Designing a minibinder against PurS from Thermoplasmata

The target was PurS, a subunit of the purine biosynthesis enzyme phosphoribosylformylglycinamidine synthase, from Thermoplasmata.

Target sequence: MLKAKVEVRLKKGVVDPEGKNITKALHLLHFNEVKEVKVAKVFEIFIADEKKEEAMKKVDEMCKKLLANPVINEYSISIEEIHD

The starting binder had 94 residues: SREERLQREIRELARKLEALEREVAEAVPRYASDPALRFRADFRLDEADEYRRGLERIEFDDEEDYEELKGSYRYLRYMIDQLEDLLREAERAR

Computed backbone of the complex, before any changes:
């Protein structure tokens, strides 16, 4: 069994409202050294009966079709074999 | 300022997005029997709602620069375009 880890974040130059609110909250909690917080989503995708190379292609397609938009998001994919 | 004008445009787009979210949420389950279309609509509605509500909770001030605001404008535009496409798909299934 394979586990794909997909991290999706906003590209530079897009307002991250959750990150801004967290930064503000951290300043209120006296973490004034925090310059900025950026939030990302992490998807863990479990894939059966597939080779790692083909899984990478399919996961990239999932990102383009659903999980992300290359115009406004950056995403990264890592795949590891796991013992099922 | 151009920042203030763009902030107003972003708020206008957010209002349009909210109205469109309601239209899609009503039309898709009513007119579309395709499960894939229904799933895509739910996913995009959640995505749009989350970002829009996040923007509503912040007050735009002098901390946002013009380039960052332009990026957010494009993201809102993108979400509107996606929801409009979904609405058209649902109406064609009518």
């Amino acid at each position: 069994m394979l586990k794909a880890k997909v991290e999706v974040r906003l590209k530079k130059g897009v307002v991250d409202p959750e990150g801004k609110n967290i930064t503000k909250a951290l300043h209120l909690l006296h973490f004034n050294e925090v310059k900025e917080v950026k939030v990302a989503k992490v998807f863990e995708i479990f894939i059966a009966d597939e080779k790692k190379e083909e899984a990478m292609k399919k996961v990239d397609e999932m990102c383009k079709k659903l999980l992300a938009n290359p115009v406004i998001n950056e995403y990264s994919i890592s795949i590891e074999e796991i013992h099922d | 300022s151009r920042e203030e004008r763009l902030q107003r445009e972003i708020r206008e787009l957010a209002r349009k997005l909210e109205a469109l979210e309601r239209e899609v949420a009503e039309a898709v389950p009513r007119y579309a029997s395709d499960p894939a279309l229904r799933f895509r609509a739910d996913f995009r509605l959640d995505e749009a709602d989350e970002y829009r509500r996040g923007l509503e909770r912040i007050e735009f001030d002098d901390e946002e620069d013009y380039e960052e605001l332009k990026g957010s404008y494009r993201y809102l535009r993108y979400m509107i375009d996606q929801l409009e496409d979904l609405l058209r798909e649902a109406e064609r299934a009518r």

The site took in target L10, the G13–V15 loop, the helix bearing P17, E18, K20 and N21, and the stretch from K65 to I72, with E36 and F43 also involved. Every structure and binding effect described here was predicted by computation, and none was measured. Each variant was built on the incumbent, the best design up to that point, and compared with it. All replacements were in the binder.

The first variant was F39Y/R44Y/E68N/S72R. F39 had rested on target L66 and R44 had hydrogen-bonded to its backbone. E68 had touched target V15 and paired with K20, while S72 had bonded to the V15 backbone. The result was a large predicted loss, with no reliable placement of the binder. Disturbing both ends of the interface at once may have been too much.

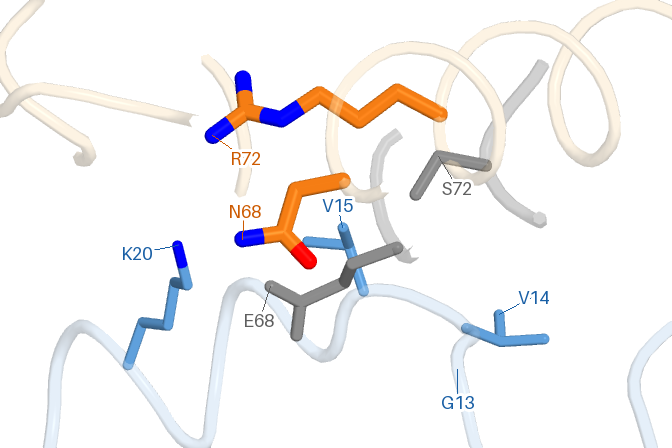
E68N and S72R near target G13, V14, V15 and K20, with old side chains gray, new ones orange and target residues blue. In every panel, a dashed line is a polar contact in that particular model; only those that persist from model to model count as bonds in the text.

In E67N/E68T, E67 had only grazed target G13, and E68 had held V15 and K20. The calculation showed no real preference, so the incumbent stayed. N67 remained peripheral, T68 lay against target G13 and V15, and binder Y78 lost its bond to target N69. The salt bridge from position 68 therefore looked dispensable.

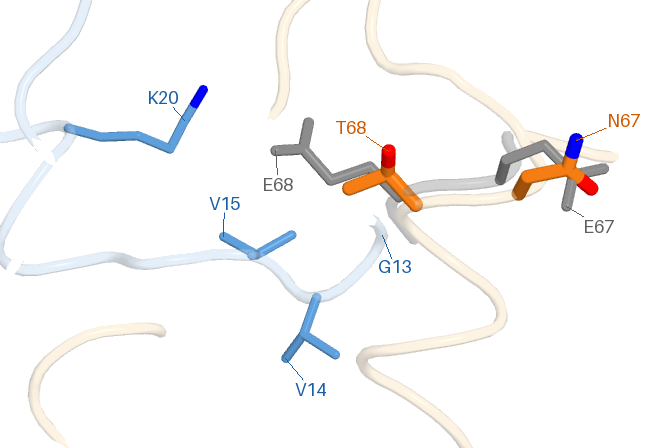
E68T and E67N beside target G13, V14, V15 and K20.

Y51H/E64Y/E68H replaced a tyrosine that covered target P17 and bonded to the V15 backbone, along with two glutamates paired with target K20. It was disfavored by the calculation and gave no trustworthy complex. Losing both acids and shrinking the ring could each have contributed.

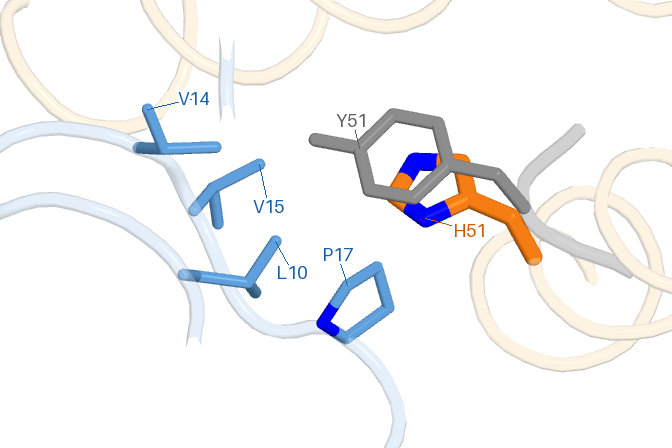
Y51H with target L10, V14, V15 and P17.

Y51V/L55T altered two residues lying on target P17, with Y51 also bonded to V15. A large predicted loss followed, and the binding position became uncertain. The shorter side chains probably left the proline poorly covered.

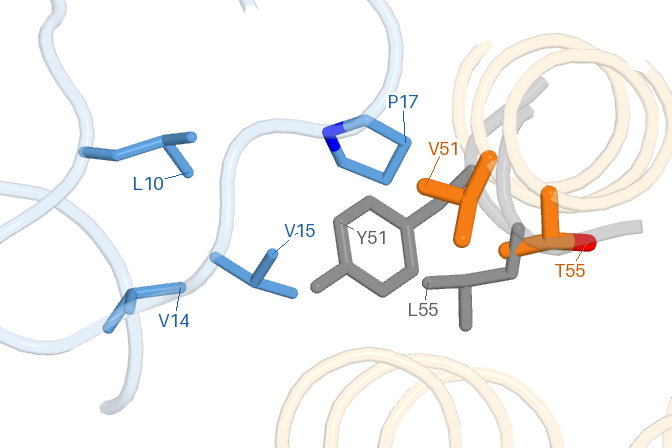
Y51V and L55T with target L10, V14, V15 and P17.

R44L/E67R/E68R/G71A changed the partner of the target L66 backbone, the glutamate on V15 and K20, and two residues that skimmed G13. The calculation strongly disfavored it. With no dependable model the cause stayed open, though leucine cannot make arginine's side-chain hydrogen bonds.

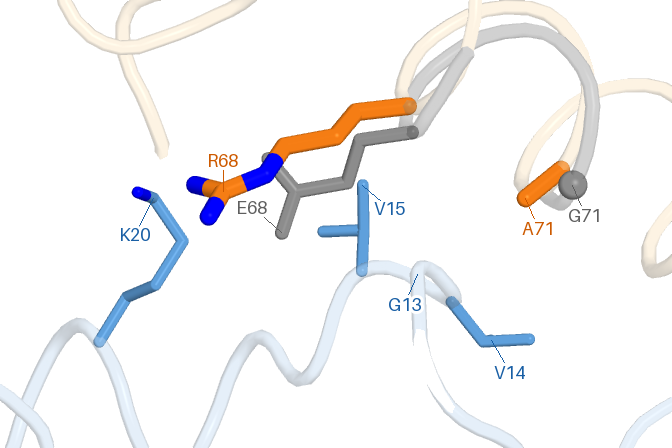
E68R and G71A near target G13, V14, V15 and K20.

R44I/E68F put hydrophobic residues where R44 had bonded to target L66 and E68 had met V15 and K20. This was a predicted loss, again without a convincing placement. Isoleucine offers no side-chain donor to the target backbone, which may have mattered.

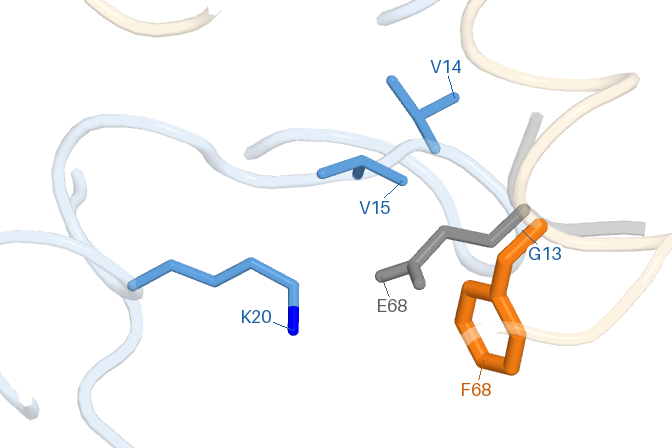
E68F near target G13, V14, V15 and K20.

Y75V/Y78S removed two rings from the binder's third helix. Y75 had lain on target L10, V14 and I72, and Y78 on I72 and N69, with a hydrogen bond to the latter. The calculation favored the pair, and it became the incumbent. V75 kept target V14 and I72, S78 bonded to N69 and touched V71, and binder Q82 now reached N69 too. Smaller side chains may have let the helix settle closer.

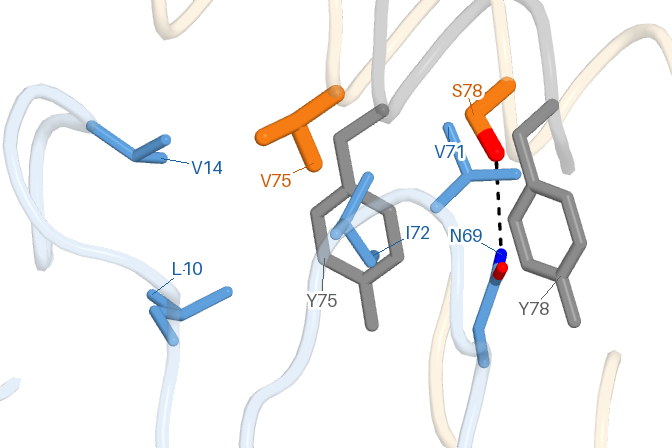
Y75V and Y78S facing target L10, V14, N69, V71 and I72.

In R44Q/Y51R, the arginine had touched and bonded to target L66, and the tyrosine had engaged V15 and P17. The predicted loss was large, and no credible complex emerged. Glutamine may have been too short, or arginine a poor substitute for a ring on proline.

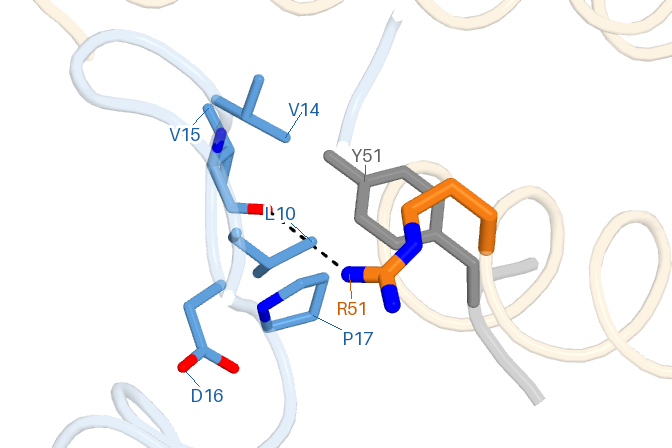
Y51R with target L10, V14, V15, D16 and P17.

R57L/I58Y/S78M/Q82L changed R57, which brushed target N21, I58 on target K20, and both hydrogen-bond partners of target N69. It was disfavored by the calculation. L57 and Y58 gained contact with target N21, and M78 with I72, but the N69 bonds vanished and binder E64 let go of K20. The added packing apparently did not repay the polar contacts.

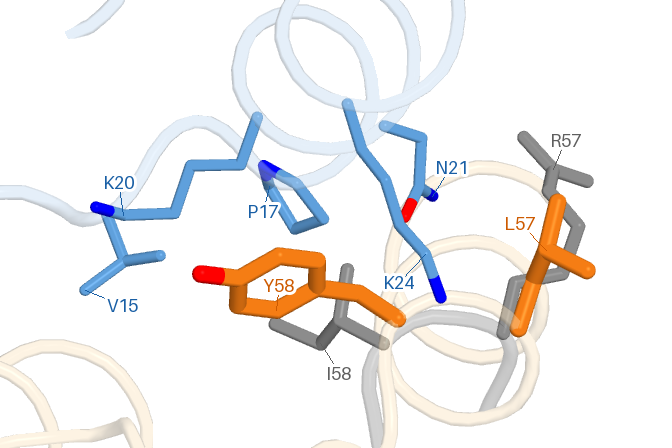
I58Y and R57L near target V15, P17, K20, N21 and K24.

G54N/E68K replaced a glycine whose backbone bonded to target N21 and the glutamate on V15 and K20. It brought a predicted gain and was carried forward. N54 kept the backbone bond, added another to N21 and nestled against target P17 and E18. K68 stayed on V15 and paired with target E36. Either the filled space or the new charge pair could have explained the gain.

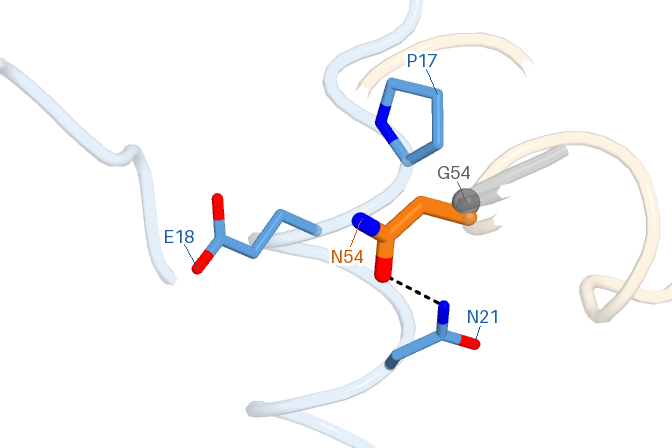
G54N beside target P17, E18 and N21.

For F43W/M79L/Q82V, binder F43 had sat on target L66 and L67, M79 had hardly reached I72, and Q82 had bonded to N69. This variant was favored and took over as incumbent. W43 extended to the target's own F43 and bonded to the L66 backbone, L79 met I72, and binder F39 regained L66, while V82 gave up the N69 bond. An indole plausibly suits this patch by supplying both nonpolar surface and a donor, though it was not tried alone.

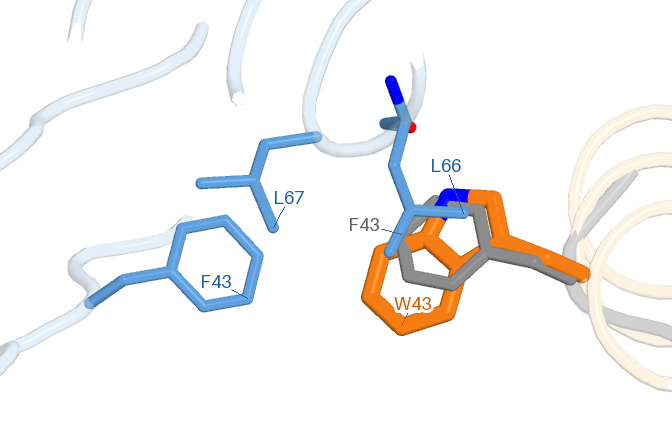
Binder F43W against target F43, L66 and L67.

E47D/Y51F shortened a glutamate at the fringe of target N69 and N73 and took the hydroxyl from Y51, then touching L10 and P17 and bonded to V15. The outcome was a predicted loss. D47 made no lasting contact and F51 kept only P17. Binder D61 and E64 also lost contacts with target K20, and K68 left V14, so the cost may have been spread across the interface.

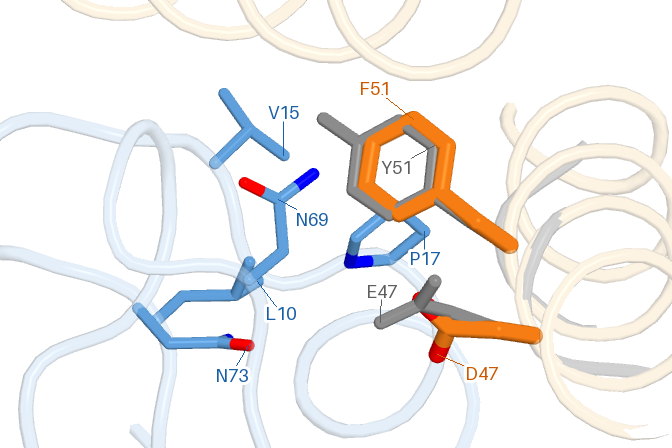
Y51F and E47D with target L10, V15, P17, N69 and N73.

Y51F/I58V/E64F/L79M removed the same hydroxyl and changed I58 on target P17 and K20, E64 paired with K20, and L79 on I72. The calculation favored it, making it the incumbent. F51 held P17, V58 kept its predecessor's contacts, and M79 drew back from I72. F64 covered target V15 and K20, and binder E63 moved in to touch V15 and pair with K20, albeit near the like-charged E36. This rearranged loop probably outweighed the loss of hydrogen bonds to V15 from binder positions 51 and 72, and of the pairing between binder E50 and target K41. The tyrosine hydroxyl was evidently not essential.

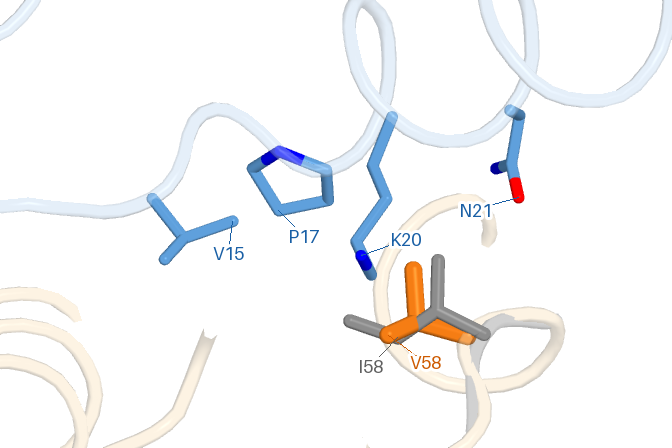
I58V near target V15, P17, K20 and N21.

F39I/V58I/E67A/K68N involved residues touching target L66, P17 and K20, the edge of G13, and G13 and V15, respectively. It produced a large predicted loss. I39 and A67 lost steady contact, I58 kept only P17, and N68 only V15. Binder D61 and E63 both parted from target K20, suggesting that the loop's grip had loosened.

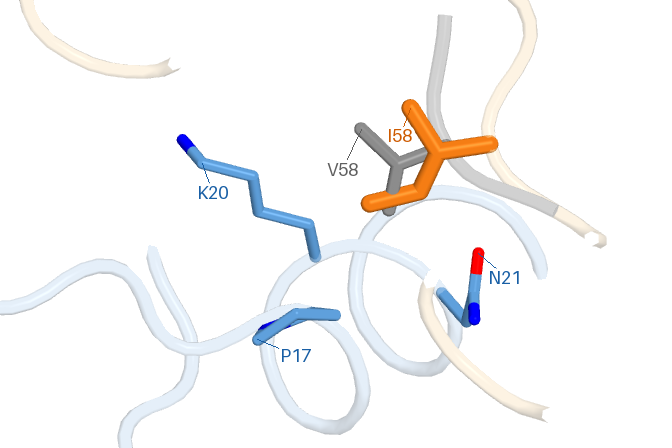
V58I near target P17, K20 and N21.

In R44L/D61W/F64E, R44 had bonded to the backbone of target L66 and A68, D61 had paired with K20, and F64 had covered V15 and K20. The calculation came out heavily against it. L44 and E64 had no stable partner, W61 scarcely reached K20, and binder E63 disengaged. New contacts, including binder R40 on target L66 and E47 with K41, seemingly could not offset damage at both ends.

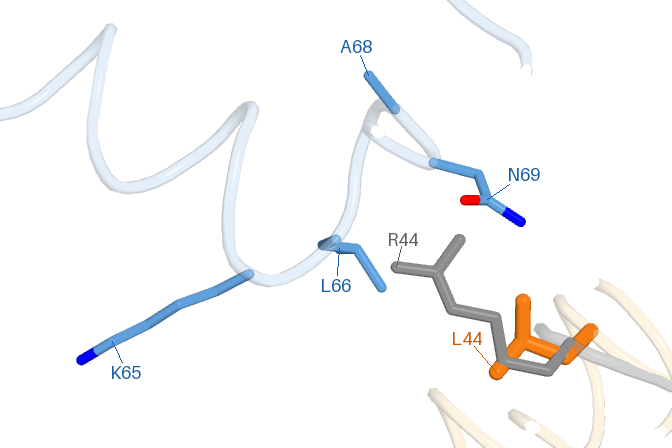
R44L beside target K65, L66, A68 and N69.

F51K/K68L/G71Y replaced the ring on target P17, the lysine on G13 and V15, and a glycine skirting G13 and V14. It was strongly disfavored, and its placement was unreliable. A charge against the proline or a bulky ring against the target loop could have been responsible.

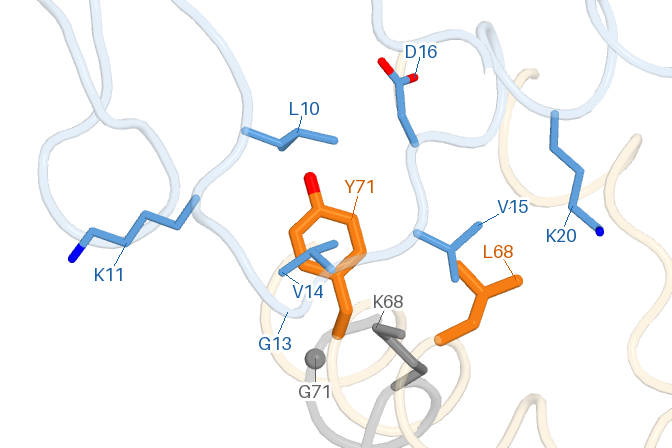
K68L and G71Y, laid onto the earlier design's pose, near target G13, V14, V15 and K20.

E50R/L55E/D61K changed an acid uncomfortably near target E18, a leucine on P17 and an acid paired with K20. Here the predicted loss was large. R50 did pair with E18, but E55 set a charge against P17, K61 found no partner, and binder E63 lost V15 and K20. Relieving one repulsion was apparently worth less than the contacts given up.

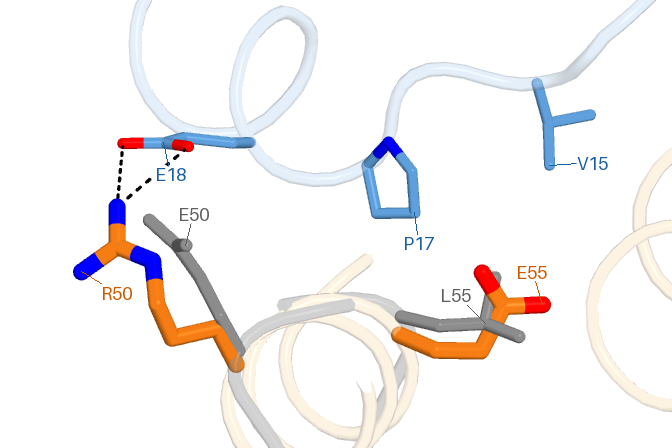
L55E and E50R with target V15, P17 and E18.

The best design overall was the one produced by Y51F/I58V/E64F/L79M. It differed from the start by F43W/Y51F/G54N/I58V/E64F/E68K/Y75V/Y78S/Q82V, position 79 having returned to methionine. It showed a large predicted gain over the start, with a confidently modelled interface.

Final sequence: SREERLQREIRELARKLEALEREVAEAVPRYASDPALRFRADWRLDEADEFRRNLERVEFDDEFDYEKLKGSYRVLRSMIDVLEDLLREAERAR

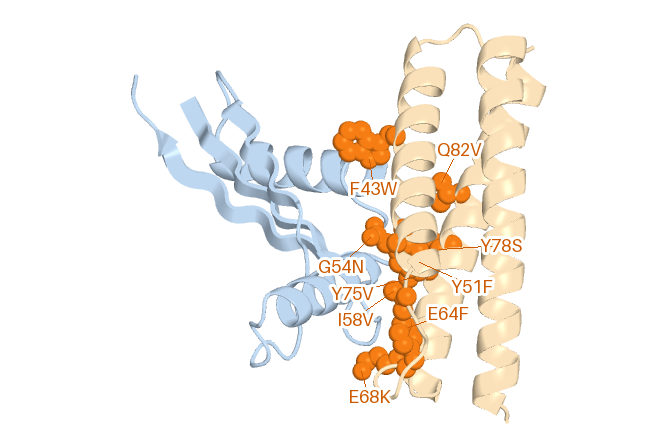
The final complex, with the target pale blue, the binder pale orange and side chains that differ from the start as orange spheres.

The predictions favored covering target L66 and L67 with aromatic residues at binder 39 and 43, and offering donors to the nearby backbone from W43 and R44. Around target P17 they favored a six-membered ring at binder 51, leucine at 55, valine at 58 and asparagine at 54, which also bonded to N21. Target K20 was best met by acids at binder 61 and 63, with F64 and K68 covering V15. Toward target N69, V71 and I72, the preference was for a compact nonpolar residue at binder 75 and a small polar one at 78.

The predictions argued against replacing binder R44, putting small or charged residues at 51 or 55, and stripping the acids that faced target K20. Since replacements always came in groups, these preferences are firmer for the combinations than for any single position.